Substitutions in a minibinder against a bacterial HD domain protein

Target, a bacterial HD domain protein: MDINSAMIKKAINLAFSAHEGQTDKGDMAYIMHPFYIASKLNDEDEIITALLHDTLEDSDLTKKDLINAGFNTNIVEAVDTLTRNNEDYFYYISRIKKNNLARKIKILDLKHNMDLSRLDKITSEDIKRYEKYKKAIEILTDNKE

Starting minibinder: DEDDELDEEFDDIIDNDKSDDAPSRAFKALERLYNRFQRDLRRDKRNGRDGRSRKAYLPRKVWRVIRKFKRWFFRRDEQ

The two are predicted to dock like this:
């Protein structure tokens, strides 16, 4: 991964800004979540999408802000697709499945979020969320036409 | 030991490595450090070891490493 790319540097800077001071449920810096996903990737569009995938949900950034920052349409549409609105969860997953870039990022996102070892205590709600994510991965990896 | 080796790898890249691929190697080293910190935090909680200093140490060490990476990464554009 060449993180010296001007667009990757911009995405890293936006991710730092969007997640400033945020922590995950394990009290670790939230910024490491998009960094972890990006570290699994080699393609520039995929890396940028991973870095930005939660920014529209977790910050004041908008789709227009990403367009104005100069990110290409593949990236902007994938990040938008990854952003859940007021919709049924599995409908949201089905929308993601239709966008190859968003689909790839979401699979990695789900795998990272399913890592229960990151939590101090595992609750019944955590187990329910794990099972939901497992089902989502099955839908996303299903090659059914 | 192994934890010390990971810390030294990250710091050596940040402090001394001027190669064009140093940013990519620093990022991979950061990932390995983060994964180690997560494992250490999980092990400490499971063992019931509640040393207040150790619990506070791991999160602060993670934040220190992240800030060091951020400062170093963006400072390279100034040169």
């Amino acid at each position: 991964m060449d993180i010296n790319s001007a667009m990757i540097k911009k995405a890293i800077n936006l991710a730092f800004s969007a997640h400033e001071g945020q922590t995950d449920k394990g009290d670790m810096a939230y910024i490491m979540h998009p960094f972890y996903i990006a570290s699994k990737l080699n393609d520039e569009d995929e890396i940028i999408t991973a870095l930005l995938h939660d920014t529209l949900e977790d910050s004041d950034l908008t789709k227009k802000d990403l367009i104005n920052a100069g990110f290409n349409t593949n990236i902007v549409e994938a990040v938008d697709t990854l952003t859940r609105n007021n919709e049924d969860y599995f409908y949201y997953i089905s929308r993601i499945k239709k966008n190859n870039l968003a689909r790839k990022i979401k699979i990695l996102d789900l795998k990272h979020n399913m890592d229960l070892s990151r939590l101090d205590k595992i609750t019944s709600e955590d187990i329910k969320r794990y099972e939901k994510y497992k089902k989502a991965i099955e839908i996303l990896t299903d090659n059914k036409e | 030991d192994e934890d010390d080796e990971l810390d030294e790898e990250f710091d050596d890249i940040i402090d001394n490595d001027k190669s064009d691929d140093a940013p990519s190697r620093a990022f991979k080293a950061l990932e390995r450090l983060y994964n180690r910190f997560q494992r250490d935090l999980r092990r400490d909680k499971r063992n019931g070891r509640d040393g207040r200093s150790r619990k506070a140490y791991l999160p602060r060490k993670v934040w220190r490493v992240i800030r060091k990476f951020k400062r170093w990464f963006f400072r390279r554009d100034e040169q």

Every structure and every effect on binding described here is computed, and none has been measured.

1. Q: What does I66L do in the binder's third helix? A: It is predicted to bind more tightly and becomes the best design so far. The starting design has no reliable placement on the target, whereas Leu66 settles against the target's Phe16, Ile31, Met32 and Phe35. Leucine branches farther from the backbone than isoleucine, which may suit both the helix and this hydrophobic patch.

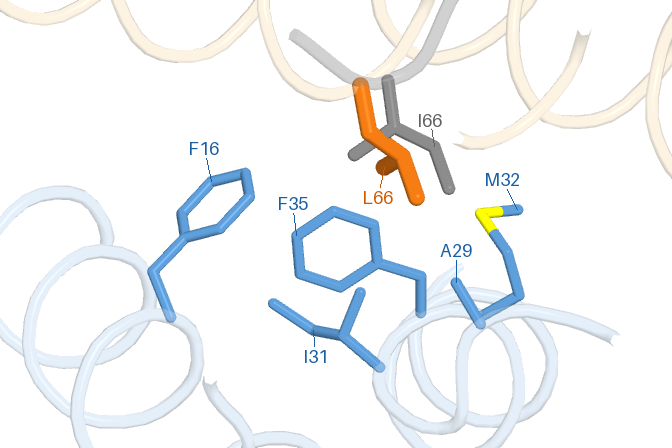
I66L beside the target's Phe16, Ile31, Met32 and Phe35, with the old side chain gray, the new one orange and target residues blue. The close-ups each come from a single predicted structure, whose polar contacts are dashed; the description keeps to bonds found in a majority of the models.

2. Q: How does K55R fare in the same helix? A: It is predicted to be neutral and is not kept. Both side chains are positive, and both lie against the target's Asp120 and form a salt bridge with it. A few contacts elsewhere disappear without apparent cost.

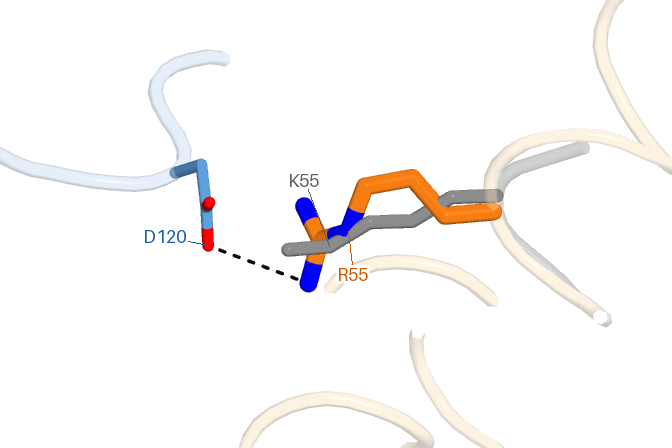
K55R beside the target's Asp120.

3. Q: What about P59V, also in helix 3? A: This design is expected to be a much stronger binder and is carried forward. Pro59 touches the target's Asp27, while Val59 reaches Met28 as well, as does the binder's Trp63 now. Valine also restores the backbone NH that proline lacks, plausibly steadying the helix.

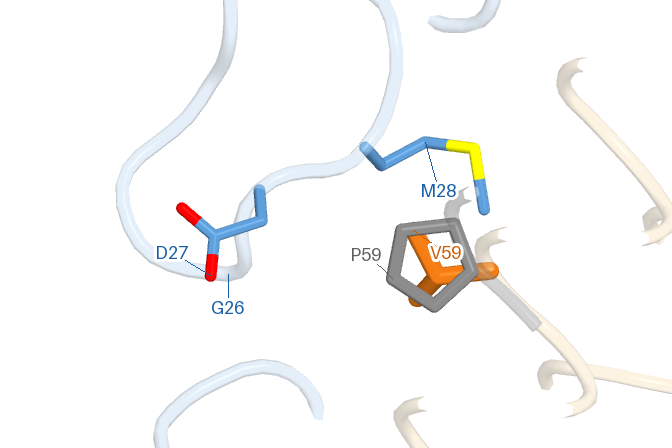
P59V with the target's Gly26, Asp27 and Met28.

4. Q: What happens with F69K, farther along that helix? A: The design underperforms badly in silico and is discarded. Phe69 rests on the target's Phe16, but with lysine the binder no longer docks convincingly. A charged, flexible chain is probably a poor replacement for a ring on this nonpolar surface.

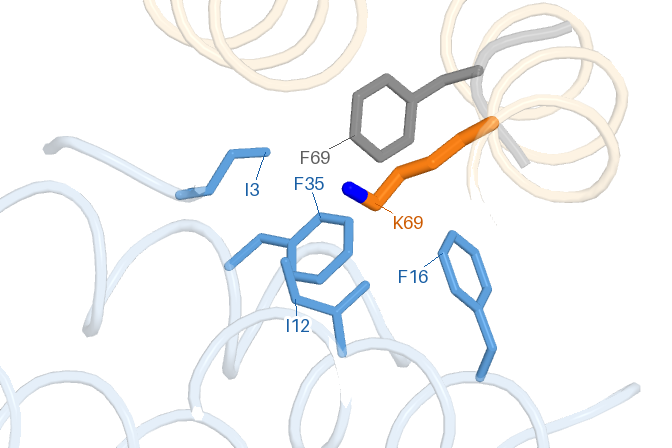
F69K, laid onto the earlier design's pose, with the target's Ile3, Ile12, Phe16 and Phe35.

5. Q: How do K45L in helix 2 and F73Y in helix 3 fare together? A: Predicted binding is about unchanged, so neither stays. Leu45 loses lysine's hydrogen bond to the backbone of the target's Leu119 and only grazes Ser117. Tyr73 retains phenylalanine's packing on the target's Ile3, Lys9 and Ile12 and adds a hydrogen bond to the Ile3 backbone. Gains and losses may cancel.

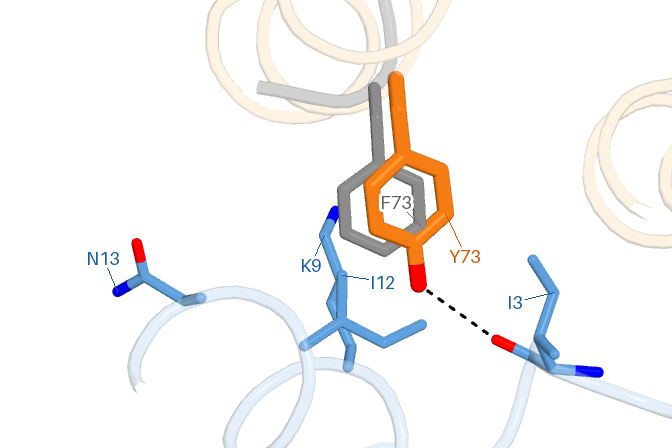
F73Y with the target's Ile3, Lys9, Ile12 and Asn13.

6. Q: What follows from D20Y in a loop, Q38K in helix 2 and K70I in helix 3? A: The combination is predicted to bind more weakly and is dropped. Tyr20 adds packing on the target's Asn4, and Ile70 reaches its Phe35 as well as Phe16. However, Lys38 trades glutamine's hydrogen bond to the target's His112 for one to Tyr36, and the binder's Leu66 loses the target's Phe16. No single substitution can be blamed.

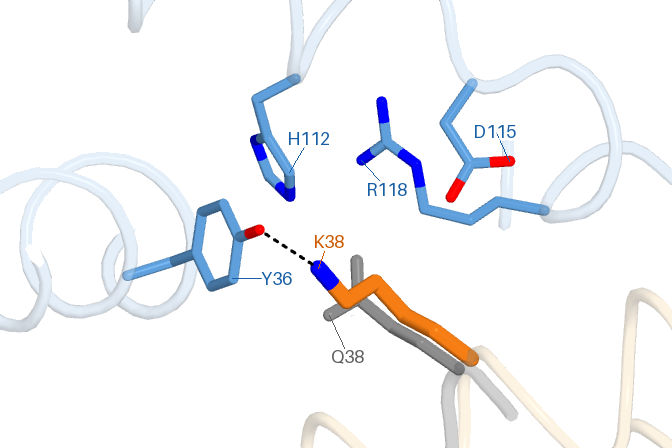
Q38K with the target's Tyr36, His112, Asp115 and Arg118.

7. Q: What does D20E do on its own? A: It is predicted to be neutral and is set aside. The binder's residue 20 hydrogen-bonds to the target's Asn4 through its backbone, which a longer acidic side chain leaves intact.

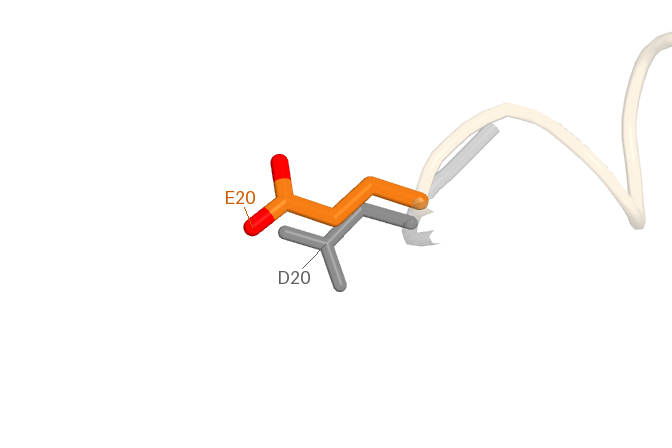
D20E, with no target residue close enough to be drawn.

8. Q: And L30Y, in helix 2? A: The substitution is predicted to be strongly deleterious and is rejected. Leu30 nestles against the target's Met32 and Phe35, while the tyrosine design finds no dependable binding position. The larger ring and its hydroxyl probably do not fit this hydrophobic site.

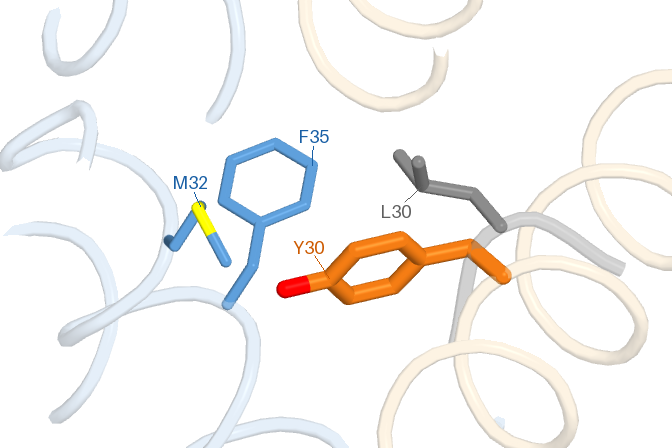
L30Y with the target's Met32 and Phe35.

9. Q: What if E31I in helix 2 accompanies K55R? A: The pair outperforms the best design so far in silico, and both are kept. The binder's Ile31 gives up glutamate's hydrogen bond to the target's Ser39 but lies against both Ser39 and Phe35, extending the nonpolar contact. Arg55 trades lysine's salt bridge with the target's Asp120 for packing, and hydrogen-bonds to the backbones of Gly26 and Ser117 as well as Arg118. K55R alone was neutral in an earlier design, which hints at E31I, but that substitution is never tested alone.

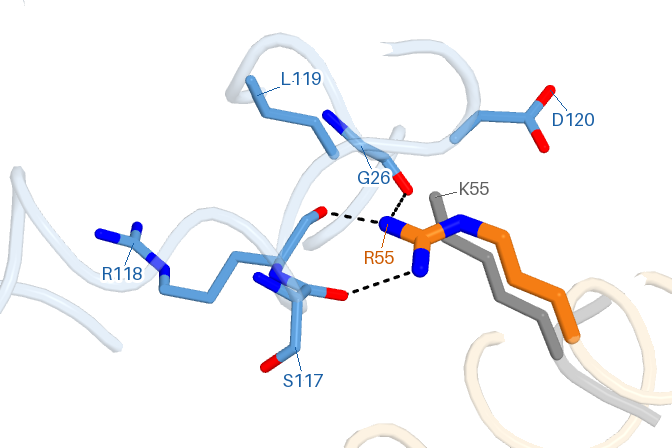
K55R with the target's Gly26, Ser117, Arg118, Leu119 and Asp120.

10. Q: How do D21Y and K45E, both in helix 2, fare? A: Binding is expected to stay much the same, and neither is retained. Residue 21 only brushes the target's Asn4 in either form. Glu45 loses lysine's hydrogen bond to the target's Leu116 backbone and most of its contact with Ser117. A new salt bridge from the binder's Arg55 to the target's Asp120 may compensate.

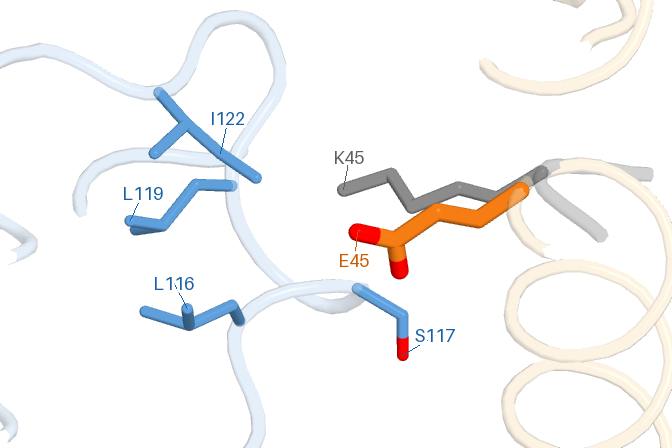
K45E with the target's Leu116, Ser117, Leu119 and Ile122.

11. Q: What does K70R do in helix 3? A: It makes no appreciable difference in silico, so lysine stays. Either residue lays its long chain on the target's Phe16 and pairs its charge with the target's Glu20.

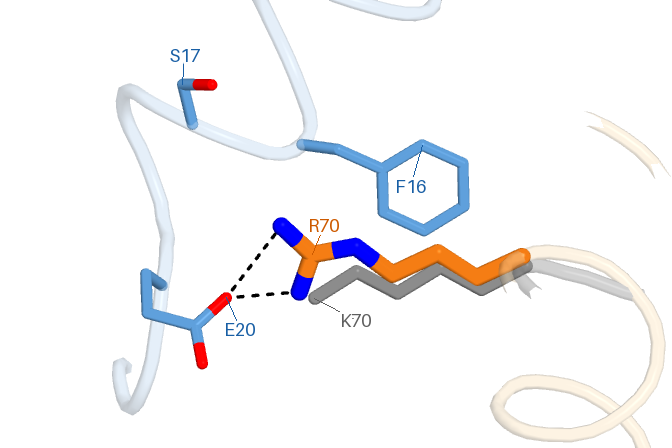
K70R with the target's Phe16, Ser17 and Glu20.

12. Q: What comes of combining L30I in helix 2 with L66M and F74W in helix 3? A: The set is predicted to be neutral and is not adopted. Ile30 loses the target's Phe35, Met66 loses its Met32, and Trp74 leaves its Phe16 and barely reaches Asn13. The binder's Leu58 and Phe73 gain contacts, perhaps offsetting this. Positions 30 and 66 seem to tolerate nonpolar chains of similar size.

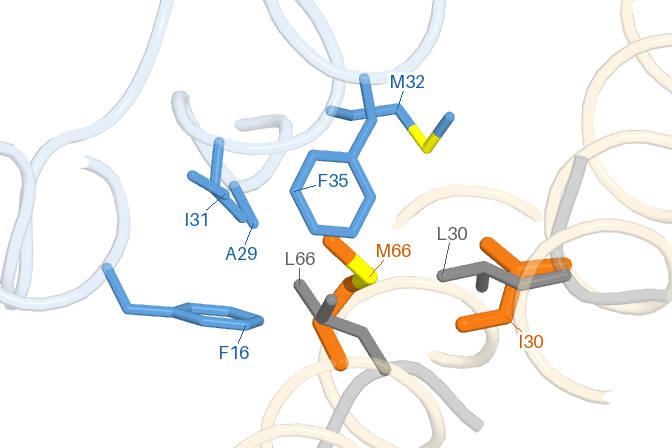
L66M and L30I with the target's Phe16, Ile31, Met32 and Phe35.

13. Q: How about R42K in helix 2? A: This is expected to be an equally good binder, and Arg42 remains. Lysine preserves the salt bridge with the target's Asp115 and the contact with Ser117, so either positive residue appears to serve.

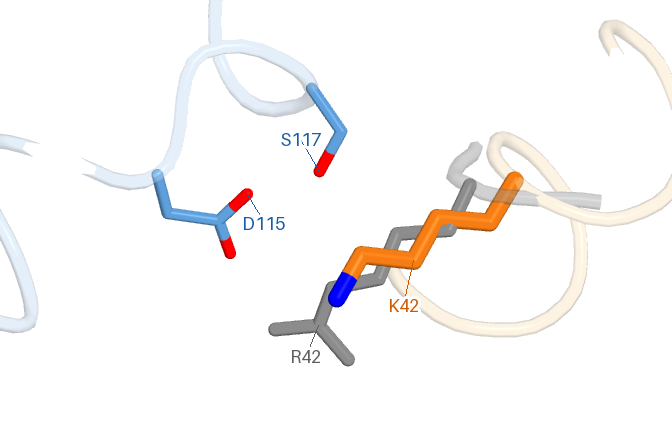
R42K with the target's Asp115 and Ser117.

14. Q: What does the charge reversal R76E do in helix 3? A: Predicted binding hardly moves, and the substitution is left out. Neither side chain makes lasting contact with the target, which probably explains the indifference.

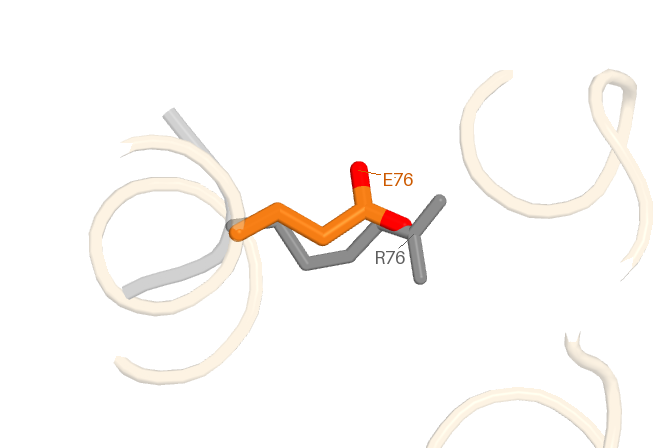
R76E, with no target residue near enough to be drawn.

15. Q: How do D3M in helix 1, G51R in a loop and F73L in helix 3 fare together? A: The design is predicted to bind more tightly, and all three are carried forward. Positions 3 and 51 have no persistent target contact before or after. Phe73 packs against the target's Lys9 and Ile12, whereas Leu73 merely skims Ile3 and Ile12. Nearby, the binder's Phe69 gains the target's Ile3 and its Asp77 leans on Lys9, but the contacts do not clearly explain the improvement.

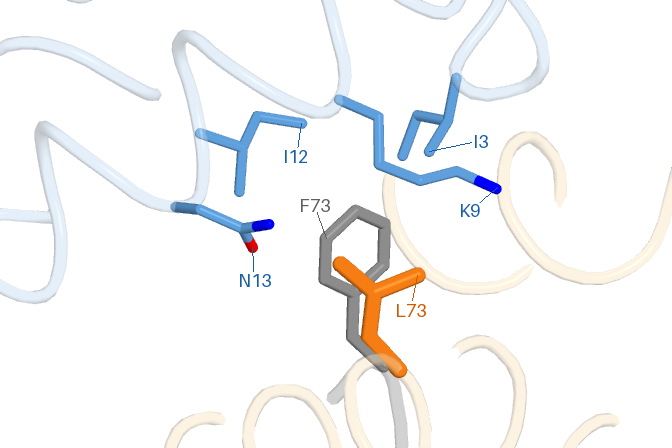
F73L with the target's Ile3, Lys9, Ile12 and Asn13.

16. Q: What does K70R do in this new background? A: It is again predicted to be neutral and is not kept. Arginine reproduces lysine's contacts with the target's Phe16 and Glu20, and extra packing by the binder's Leu73 and Phe74 brings no evident benefit.

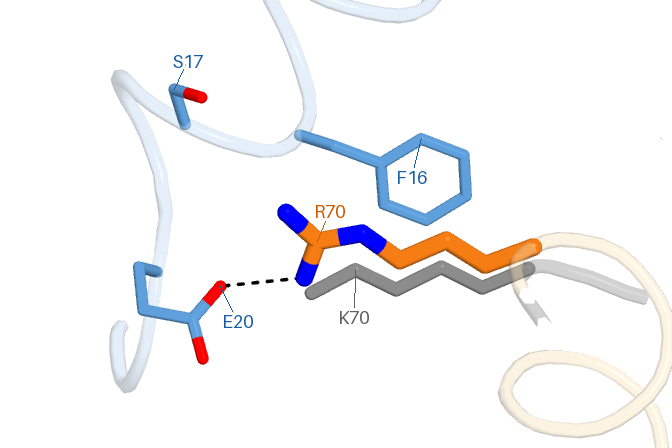
K70R beside the target's Phe16, Ser17 and Glu20.

17. Q: What happens with the reversion L73F? A: It performs about equally in silico, so Leu73 stays. The ring regains the target's Lys9 and Ile12, while the binder's Leu66 and Phe69 lose the target's Phe35 and Ile3, respectively. This suggests that F73L alone does not account for the gain in design 15.

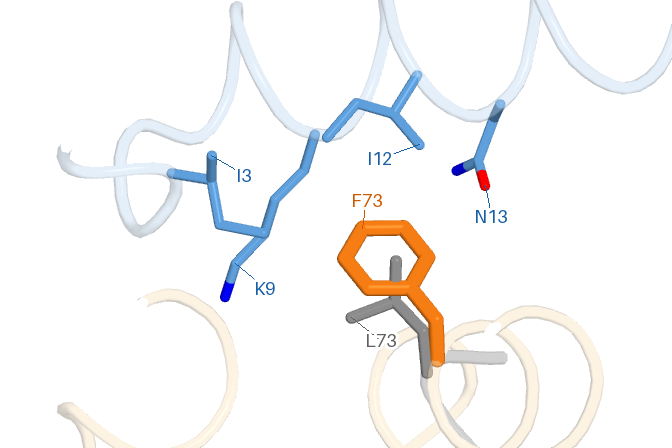
L73F with the target's Ile3, Lys9, Ile12 and Asn13.

18. Q: What about S24T in helix 2, together with K70R and R76E? A: No real change in binding is predicted, and none is adopted. Thr24 keeps serine's hydrogen bond to the target's Ile3 backbone but swaps the Met1 backbone for Asp2, apparently an even exchange. Arg70 matches lysine's contacts, and Glu76 stays clear of the target.

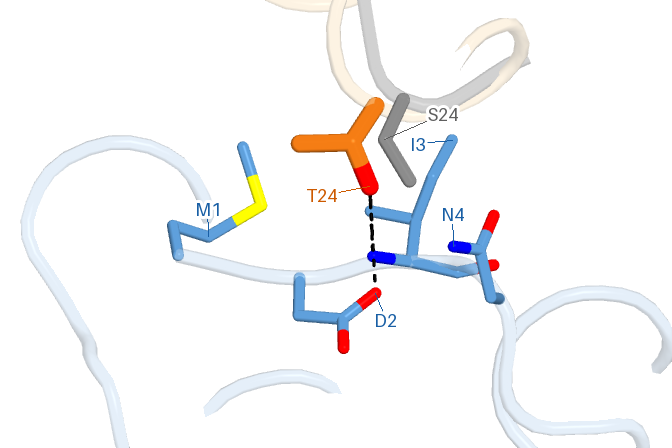
S24T with the target's Met1, Asp2, Ile3 and Asn4.

The best overall is design 15, which carries D3M, E31I, G51R, K55R, P59V, I66L and F73L. It has a confidently modelled interface and is predicted to bind far more tightly than the starting design.

Final sequence: DEMDELDEEFDDIIDNDKSDDAPSRAFKALIRLYNRFQRDLRRDKRNGRDRRSRRAYLVRKVWRVLRKFKRWLFRRDEQ

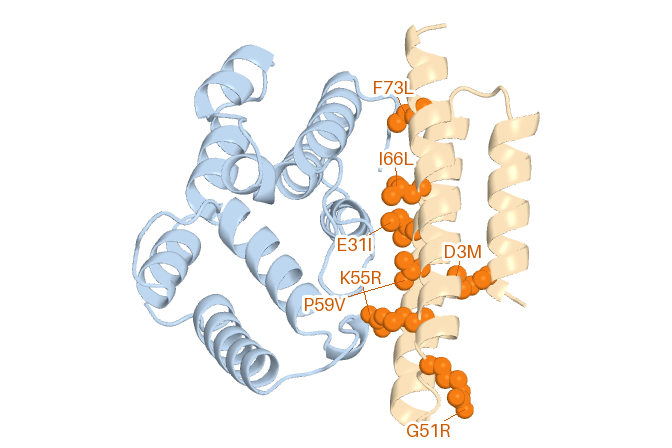
The final complex, with the target pale blue, the binder pale orange and side chains that differ from the start as orange spheres.

So what does this target want? The predictions favor nonpolar side chains from helices 2 and 3 covering its Phe16, Met28, Ile31, Met32 and Phe35. On the binder, that means medium-sized chains at 30 and 66, with leucine preferred over isoleucine at 66, phenylalanine at 69, valine at 59 and probably isoleucine at 31. The binder's Phe27, Tyr34 and Trp63 also pack extensively, though they are never varied.

Around this core, the modelled interface pairs positive residues at binder positions 42 and 70 with the target's Asp115 and Glu20, and lysine and arginine do equally well. The binder's Arg55 hydrogen-bonds to the target's backbone at Ser117 and Arg118, and its Gln38 to the target's His112. Binder positions 45, 73 and 76 appear forgiving. The predictions argue against tyrosine at 30, lysine at 69 and proline at 59, and against combining D20Y, Q38K and K70I.